User: An exposed phenylalanine on my target is ringed by side chains from all three helices of an 84-residue minibinder. The target is a light-independent protochlorophyllide reductase subunit B-like C-terminal domain-containing protein from Cyanophyceae.

Target sequence: MPTIENKLWKIRQKIMEWSPEAEAKLKEIPFFVRPAARKKIEKFAIDKQETLITVELYLQAKAKFN

Starting binder: PSRAEILRMMIEIIFQTMQPMAARLDRLLAERGVEGKDGEGSDAEVEEILSDPRVSDEGRRLTRTLAAYVKEKHRLERELAALQ

Predicted complex (target, then binder):
Amino acid sequence: MPTIENKLWKIRQKIMEWSPEAEAKLKEIPFFVRPAARKKIEKFAIDKQETLITVELYLQAKAKFN
Amino acid sequence: PSRAEILRMMIEIIFQTMQPMAARLDRLLAERGVEGKDGEGSDAEVEEILSDPRVSDEGRRLTRTLAAYVKEKHRLERELAALQ
Repeated sequence: MPTIENKLWKIRQKIMEWSPEAEAKLKEIPFFVRPAARKKIEKFAIDKQETLITVELYLQAKAKFN
Repeated sequence: PSRAEILRMMIEIIFQTMQPMAARLDRLLAERGVEGKDGEGSDAEVEEILSDPRVSDEGRRLTRTLAAYVKEKHRLERELAALQ
């Protein structure tokens, strides 16, 4: 059964926005892993209660990949 | 660990395994003048790469291997979603 936090998580995912600069950074990621990278970066943002992916937030999330 | 935790670990391992191969494929395609794809690894994009005569044999092998990993990752993601 989904909890209220699971429903809020899904809502935040649906309203997630990316700055144009962050989108450009995402396209530097190899295309076969880009969808997975997007999901991981969005999860990082949601865990920090953010709904806008700036370049700074992108770089913070990306550093956690490695 | 729970089944969900095991599935998340497997998905992460696939992602980590794919990263160097995906990076090398992007470099090989660029070296051959194959324009970068804006998409997210769809079957249609895989077919475009495999049908392009400029793609090297190594590029074709990487593309097939990466496509297989994407399919397995999606299968695991569906299983994980069914648990939640």

Advisor: That is target Phe32, in a nonpolar patch with Pro30, Phe31 and Val33. Nearby, binder Glu12 and Glu77 pair with target Lys40 and Lys39, respectively. All structures and binding outcomes here are computed predictions, not measurements.

User: Would the binder variant Lys37Met + Glu45Phe + Leu66Trp be expected to bind less well than the start?

Advisor: Yes, much weaker binding is predicted. Originally, loop residue Lys37 and helix 2 residue Glu45 touch target Phe31, Lys37 makes a backbone hydrogen bond to target Arg34, and Leu66 in helix 3 meets target Phe32. The variant has no reliable placement. Crowding is plausible, but no single mutation can be blamed.

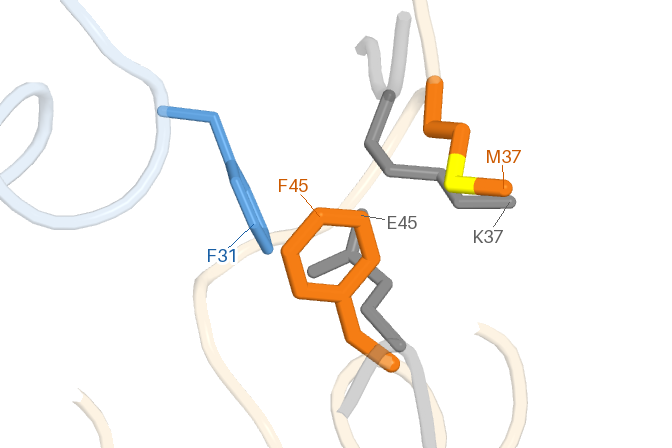
Lys37Met + Glu45Phe overlaid on the earlier pose near target Phe31, with old side chains gray, new ones orange and target residues blue. In every panel, a dashed line is a polar contact in that particular model; the text goes by what most predictions agree on, which may be fewer bonds.

User: What's the binding verdict on Asp26Ile?

Advisor: Unfavorable: far weaker predicted binding. Asp26 in helix 1 rests against target Pro30, and with isoleucine no dependable complex emerges. This spot may need a small polar group.

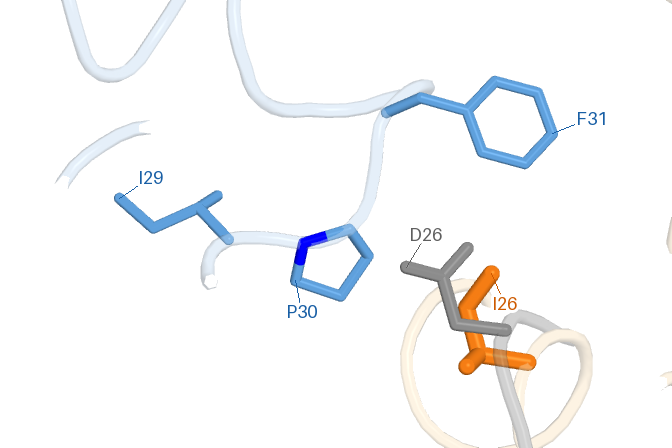
Asp26Ile beside target Ile29, Pro30 and Phe31.

User: What's the outcome of Glu40Pro + Glu45His + Tyr69Leu?

Advisor: No meaningful shift is predicted. Proline in the loop gives up a salt bridge to target Arg38 and most contact with target Pro35. Histidine still meets target Phe31, and binder position 69 has no steady partner either way. The bridge seems dispensable, unless the other mutations compensate.

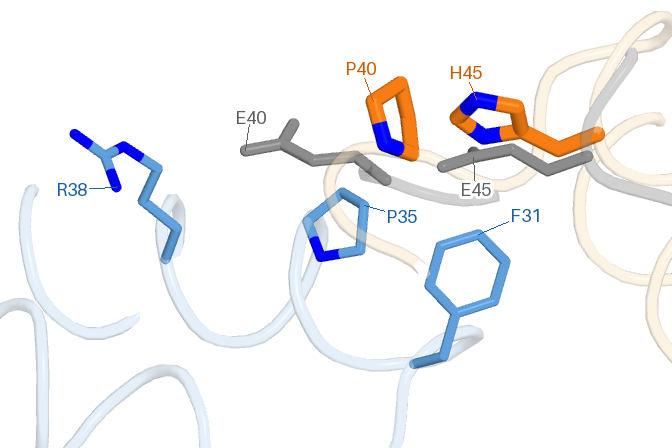
Glu40Pro + Glu45His with target Phe31, Pro35 and Arg38.

User: How does Phe15Tyr affect the favorability of binding?

Advisor: It is essentially unaffected in the model. Either ring, on helix 1, lies against target Val33, Ala36 and Lys40, so the hydroxyl appears to add little.

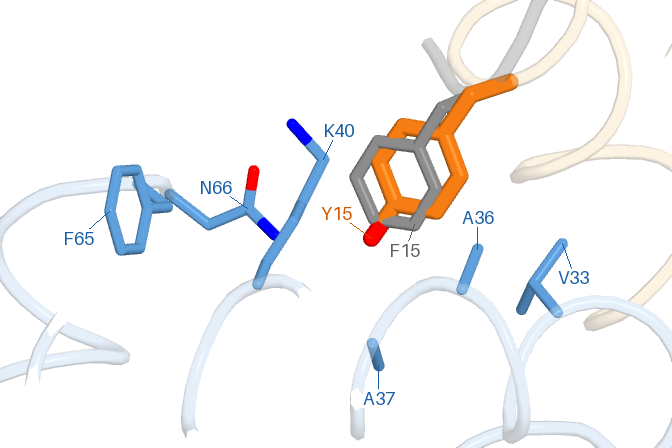
Phe15Tyr among target residues including Val33, Ala36 and Lys40.

User: Predict the effect of Lys37Arg + Glu45Val + Ala67Ile on complex formation.

Advisor: It is predicted to be favored, making this variant the incumbent, the design to build on and beat. Arg37 keeps lysine's contacts, Val45 still meets target Phe31, and Ile67 in helix 3 only grazes target Phe32, as alanine does. Binder Ile49 shifts from target Phe31 to Phe32, while binder Val46 loosens and the bridge to target Arg38 disappears. Valine may suit an aromatic neighbor better than glutamate, but the three mutations cannot be separated.

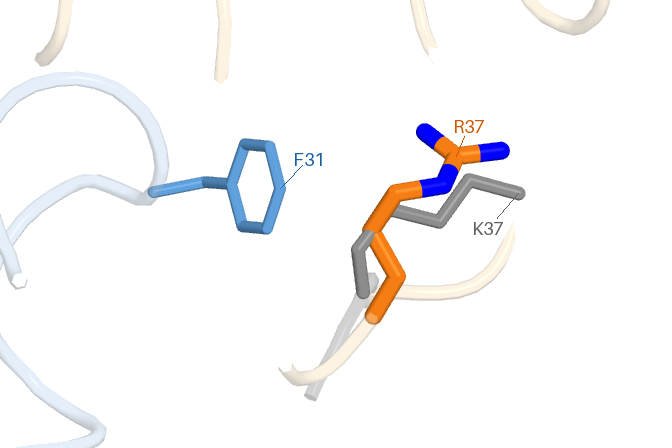
Lys37Arg beside target Phe31.

User: Would one expect Gly39Lys to bind less well than this incumbent?

Advisor: Yes, weaker binding is predicted. Either loop residue merely brushes target Phe31. Elsewhere, packing around target Phe32 rearranges, and a salt bridge to target Arg38 returns while the one to target Lys39 breaks. The cost may be indirect.

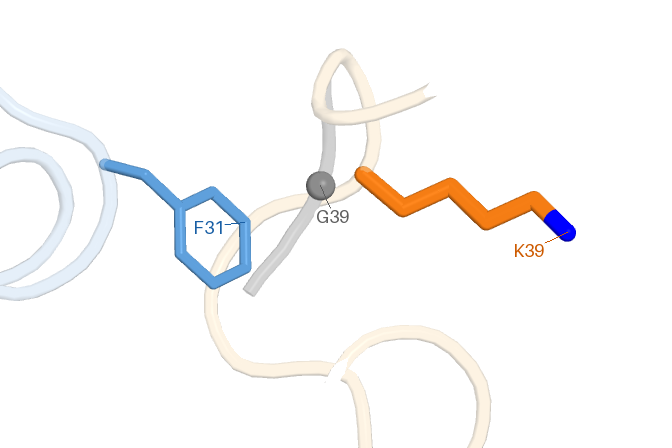
Gly39Lys near target Phe31.

User: What's the verdict on Ser42Thr?

Advisor: Indifferent: no real change is predicted. Neither loop residue holds a lasting target contact, though binder Val46 regains target Phe32.

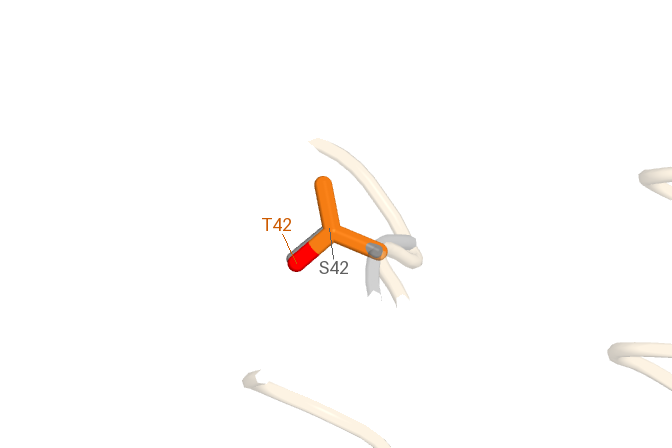
Ser42Thr, with no target residue close enough to draw.

User: What's the binding outcome of Leu25Ala + Val46Leu + Glu77Lys?

Advisor: A large predicted reduction. Ala25 in helix 1 still touches target Phe32 with a smaller side chain, and Leu46 in helix 2 gains packing against target Phe31 and Phe32. In helix 3, Lys77 replaces the salt bridge to target Lys39 with a like charge. Repulsion and reduced burial could both contribute.

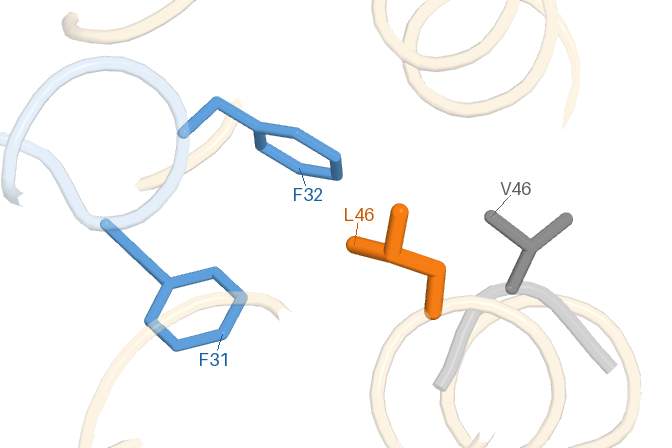
Val46Leu with target Phe31 and Phe32.

User: How is binding favorability affected by Arg37Ile + Asp38Glu + Glu40Ile?

Advisor: It is computed to go down. Ile37 loses the backbone hydrogen bond to target Arg34 and only skims target Phe31. Glu38 drops faint contacts with target Lys27 and Arg34, and Ile40 leaves target Pro35. Together they seem to loosen the loop's hold.

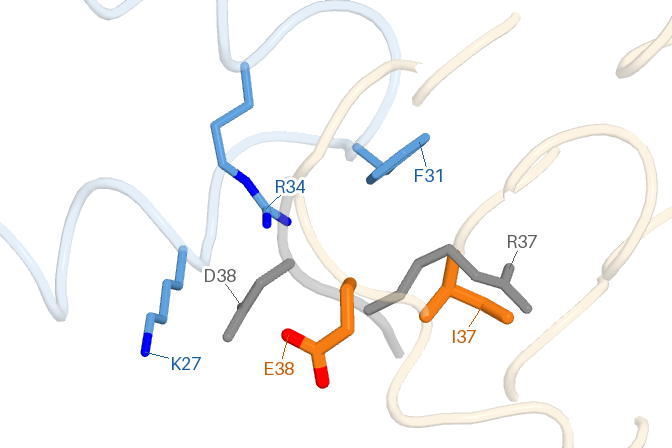
Arg37Ile + Asp38Glu near target Lys27, Phe31 and Arg34.

User: Predict what Ala22Asn does to complex formation.

Advisor: It is predicted to be strongly disfavored. Alanine in helix 1 nestles against target Pro30 and Val33. Asparagine instead hydrogen-bonds to the backbone of target Lys27 and Glu28, with the binder docked differently. A larger polar group probably does not fit the original seat.

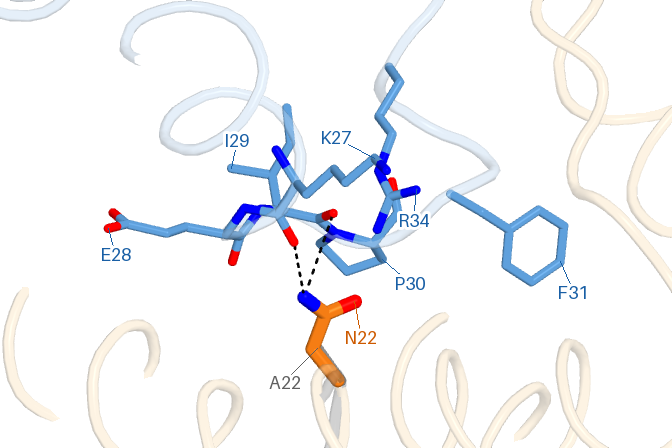
Ala22Asn, with the old binder overlaid on the new pose near target Lys27, Glu28 and Pro30.

User: Would the Gln19Trp variant be expected to bind less well than the incumbent?

Advisor: No, better binding is predicted, and this variant becomes the incumbent. Glutamine in helix 1 hardly reaches target Val33, whereas tryptophan lies against target Ile29, Pro30, Val33 and Phe65. Binder Phe15 also gains target Phe65, and binder Ala23 gains target Pro30. The broad ring likely covers nonpolar surface that glutamine leaves open.

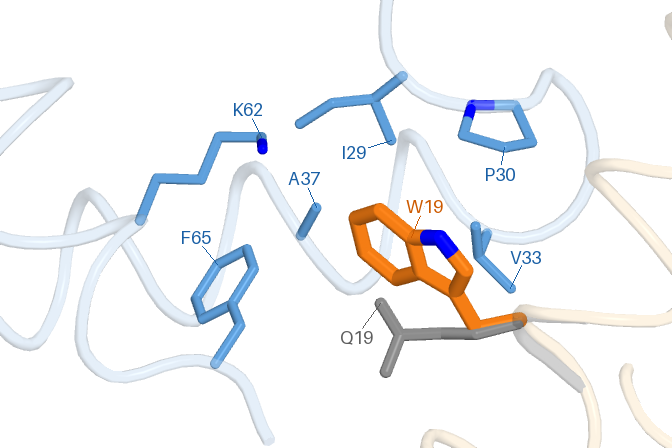
Gln19Trp among target residues including Ile29, Pro30, Val33 and Phe65.

User: What's the binding verdict on Ile13Thr + Trp19Gln + Arg37Lys?

Advisor: Unfavorable: much weaker modelled binding. The tryptophan's contacts vanish, Lys37 touches target Phe31 without the bond to target Arg34, and binder position 13 has no steady target contact before or after. Losing tryptophan probably matters, given its effect alone, but the others may add to the cost.

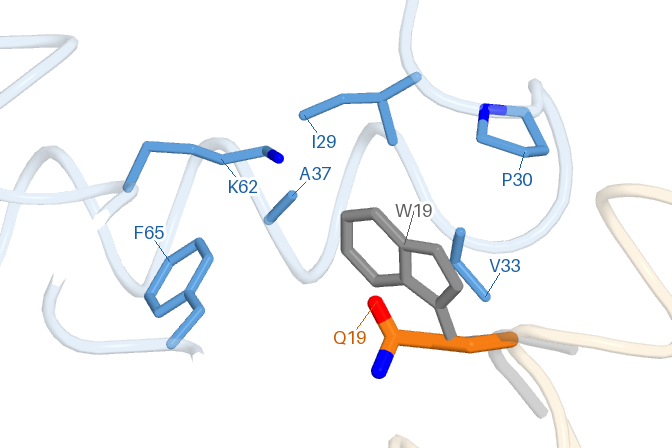
Trp19Gln facing target residues including Ile29, Pro30, Val33 and Phe65.

User: What's the outcome of Gly41Leu?

Advisor: No meaningful shift is expected. Glycine in the loop just brushes target Phe31 and Phe32, while leucine presses against both and target Pro35. Binder Glu40 loses that proline and binder Asp38 loses its salt bridge to target Lys27, perhaps cancelling the gain.

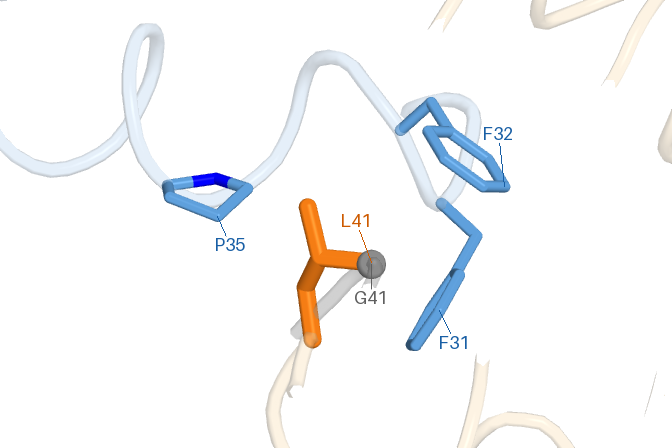
Gly41Leu with target Phe31, Phe32 and Pro35.

User: How does Gly36Val affect the thermodynamics of binding?

Advisor: Predicted favorability stays about level. Valine reaches target Phe31 from a loop position with no steady contact before, but binder Arg37 lets go of target Phe31 and Arg34. One contact apparently substitutes for another.

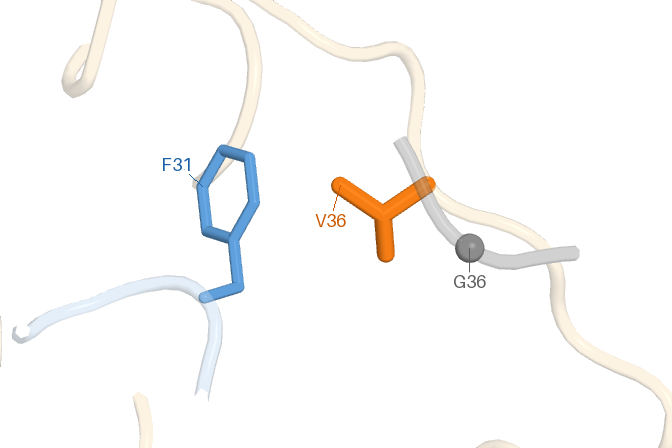
Gly36Val near target Phe31, with the old binder overlaid on the new pose.

User: Predict the effect of Gly39Lys on the current incumbent.

Advisor: It is predicted to leave complex formation about the same. Contact with target Phe31 again stays marginal. This time binder Glu77 keeps its bridge to target Lys39, which may explain the difference from the earlier variant.

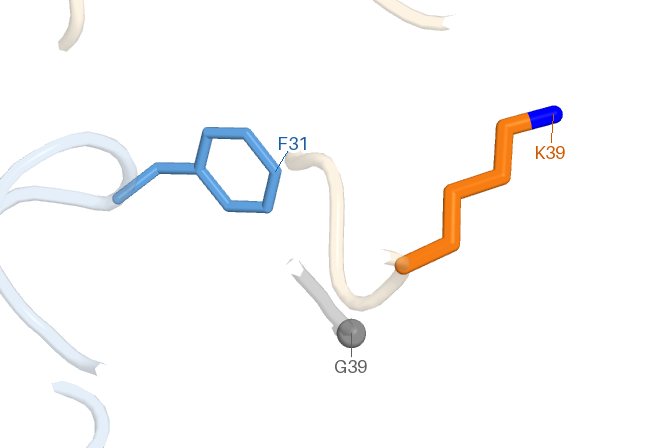
Gly39Lys beside target Phe31.

User: Would one expect Gln16Arg to bind less well?

Advisor: No, comparable binding is expected. Glutamine in helix 1 rests on target Asn66, while arginine only grazes target Phe65, and binder Trp19 picks up target Lys62. This edge appears tolerant.

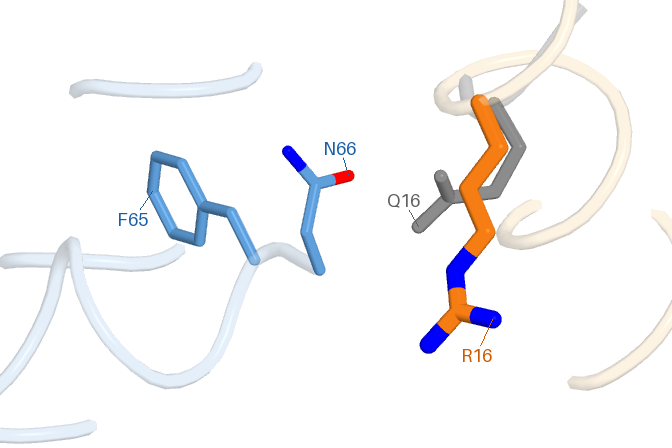
Gln16Arg with target Phe65 and Asn66.

User: Which design is best overall?

Advisor: The incumbent carrying Gln19Trp + Lys37Arg + Glu45Val + Ala67Ile. It is predicted to bind far better than the start, with a confidently modelled interface.

Final binder: PSRAEILRMMIEIIFQTMWPMAARLDRLLAERGVEGRDGEGSDAVVEEILSDPRVSDEGRRLTRTLIAYVKEKHRLERELAALQ

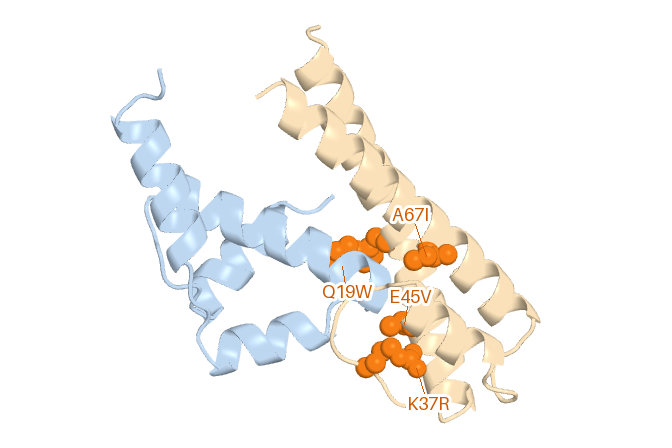
The final complex, with the target pale blue, the binder pale orange and side chains that differ from the start as orange spheres.

User: So what does this target want from a binder?

Advisor: The predictions favor broad nonpolar coverage. On the binder, that means tryptophan at 19 across target Ile29, Pro30, Val33 and Phe65, phenylalanine or tyrosine at 15, and a small alanine at 22. Binder Met18, Leu25, Val46, Ile49 and Leu66 surround target Phe32, while binder Arg37 and Val45 meet target Phe31.

Around that core, they favor keeping binder Asp26, which hydrogen-bonds to the backbone of target Phe31 in the final model, and the acidic binder residues Glu12, Asp38 and Glu77 facing target Lys40, Lys27 and Lys39, respectively. They argue against isoleucine at binder position 26 and asparagine at 22. Less certainly, since those mutations come in groups, they discourage a positive charge opposite target Lys39 or stripping away the loop's contacts. Extra bulk in place of the loop's glycines brings no predicted gain.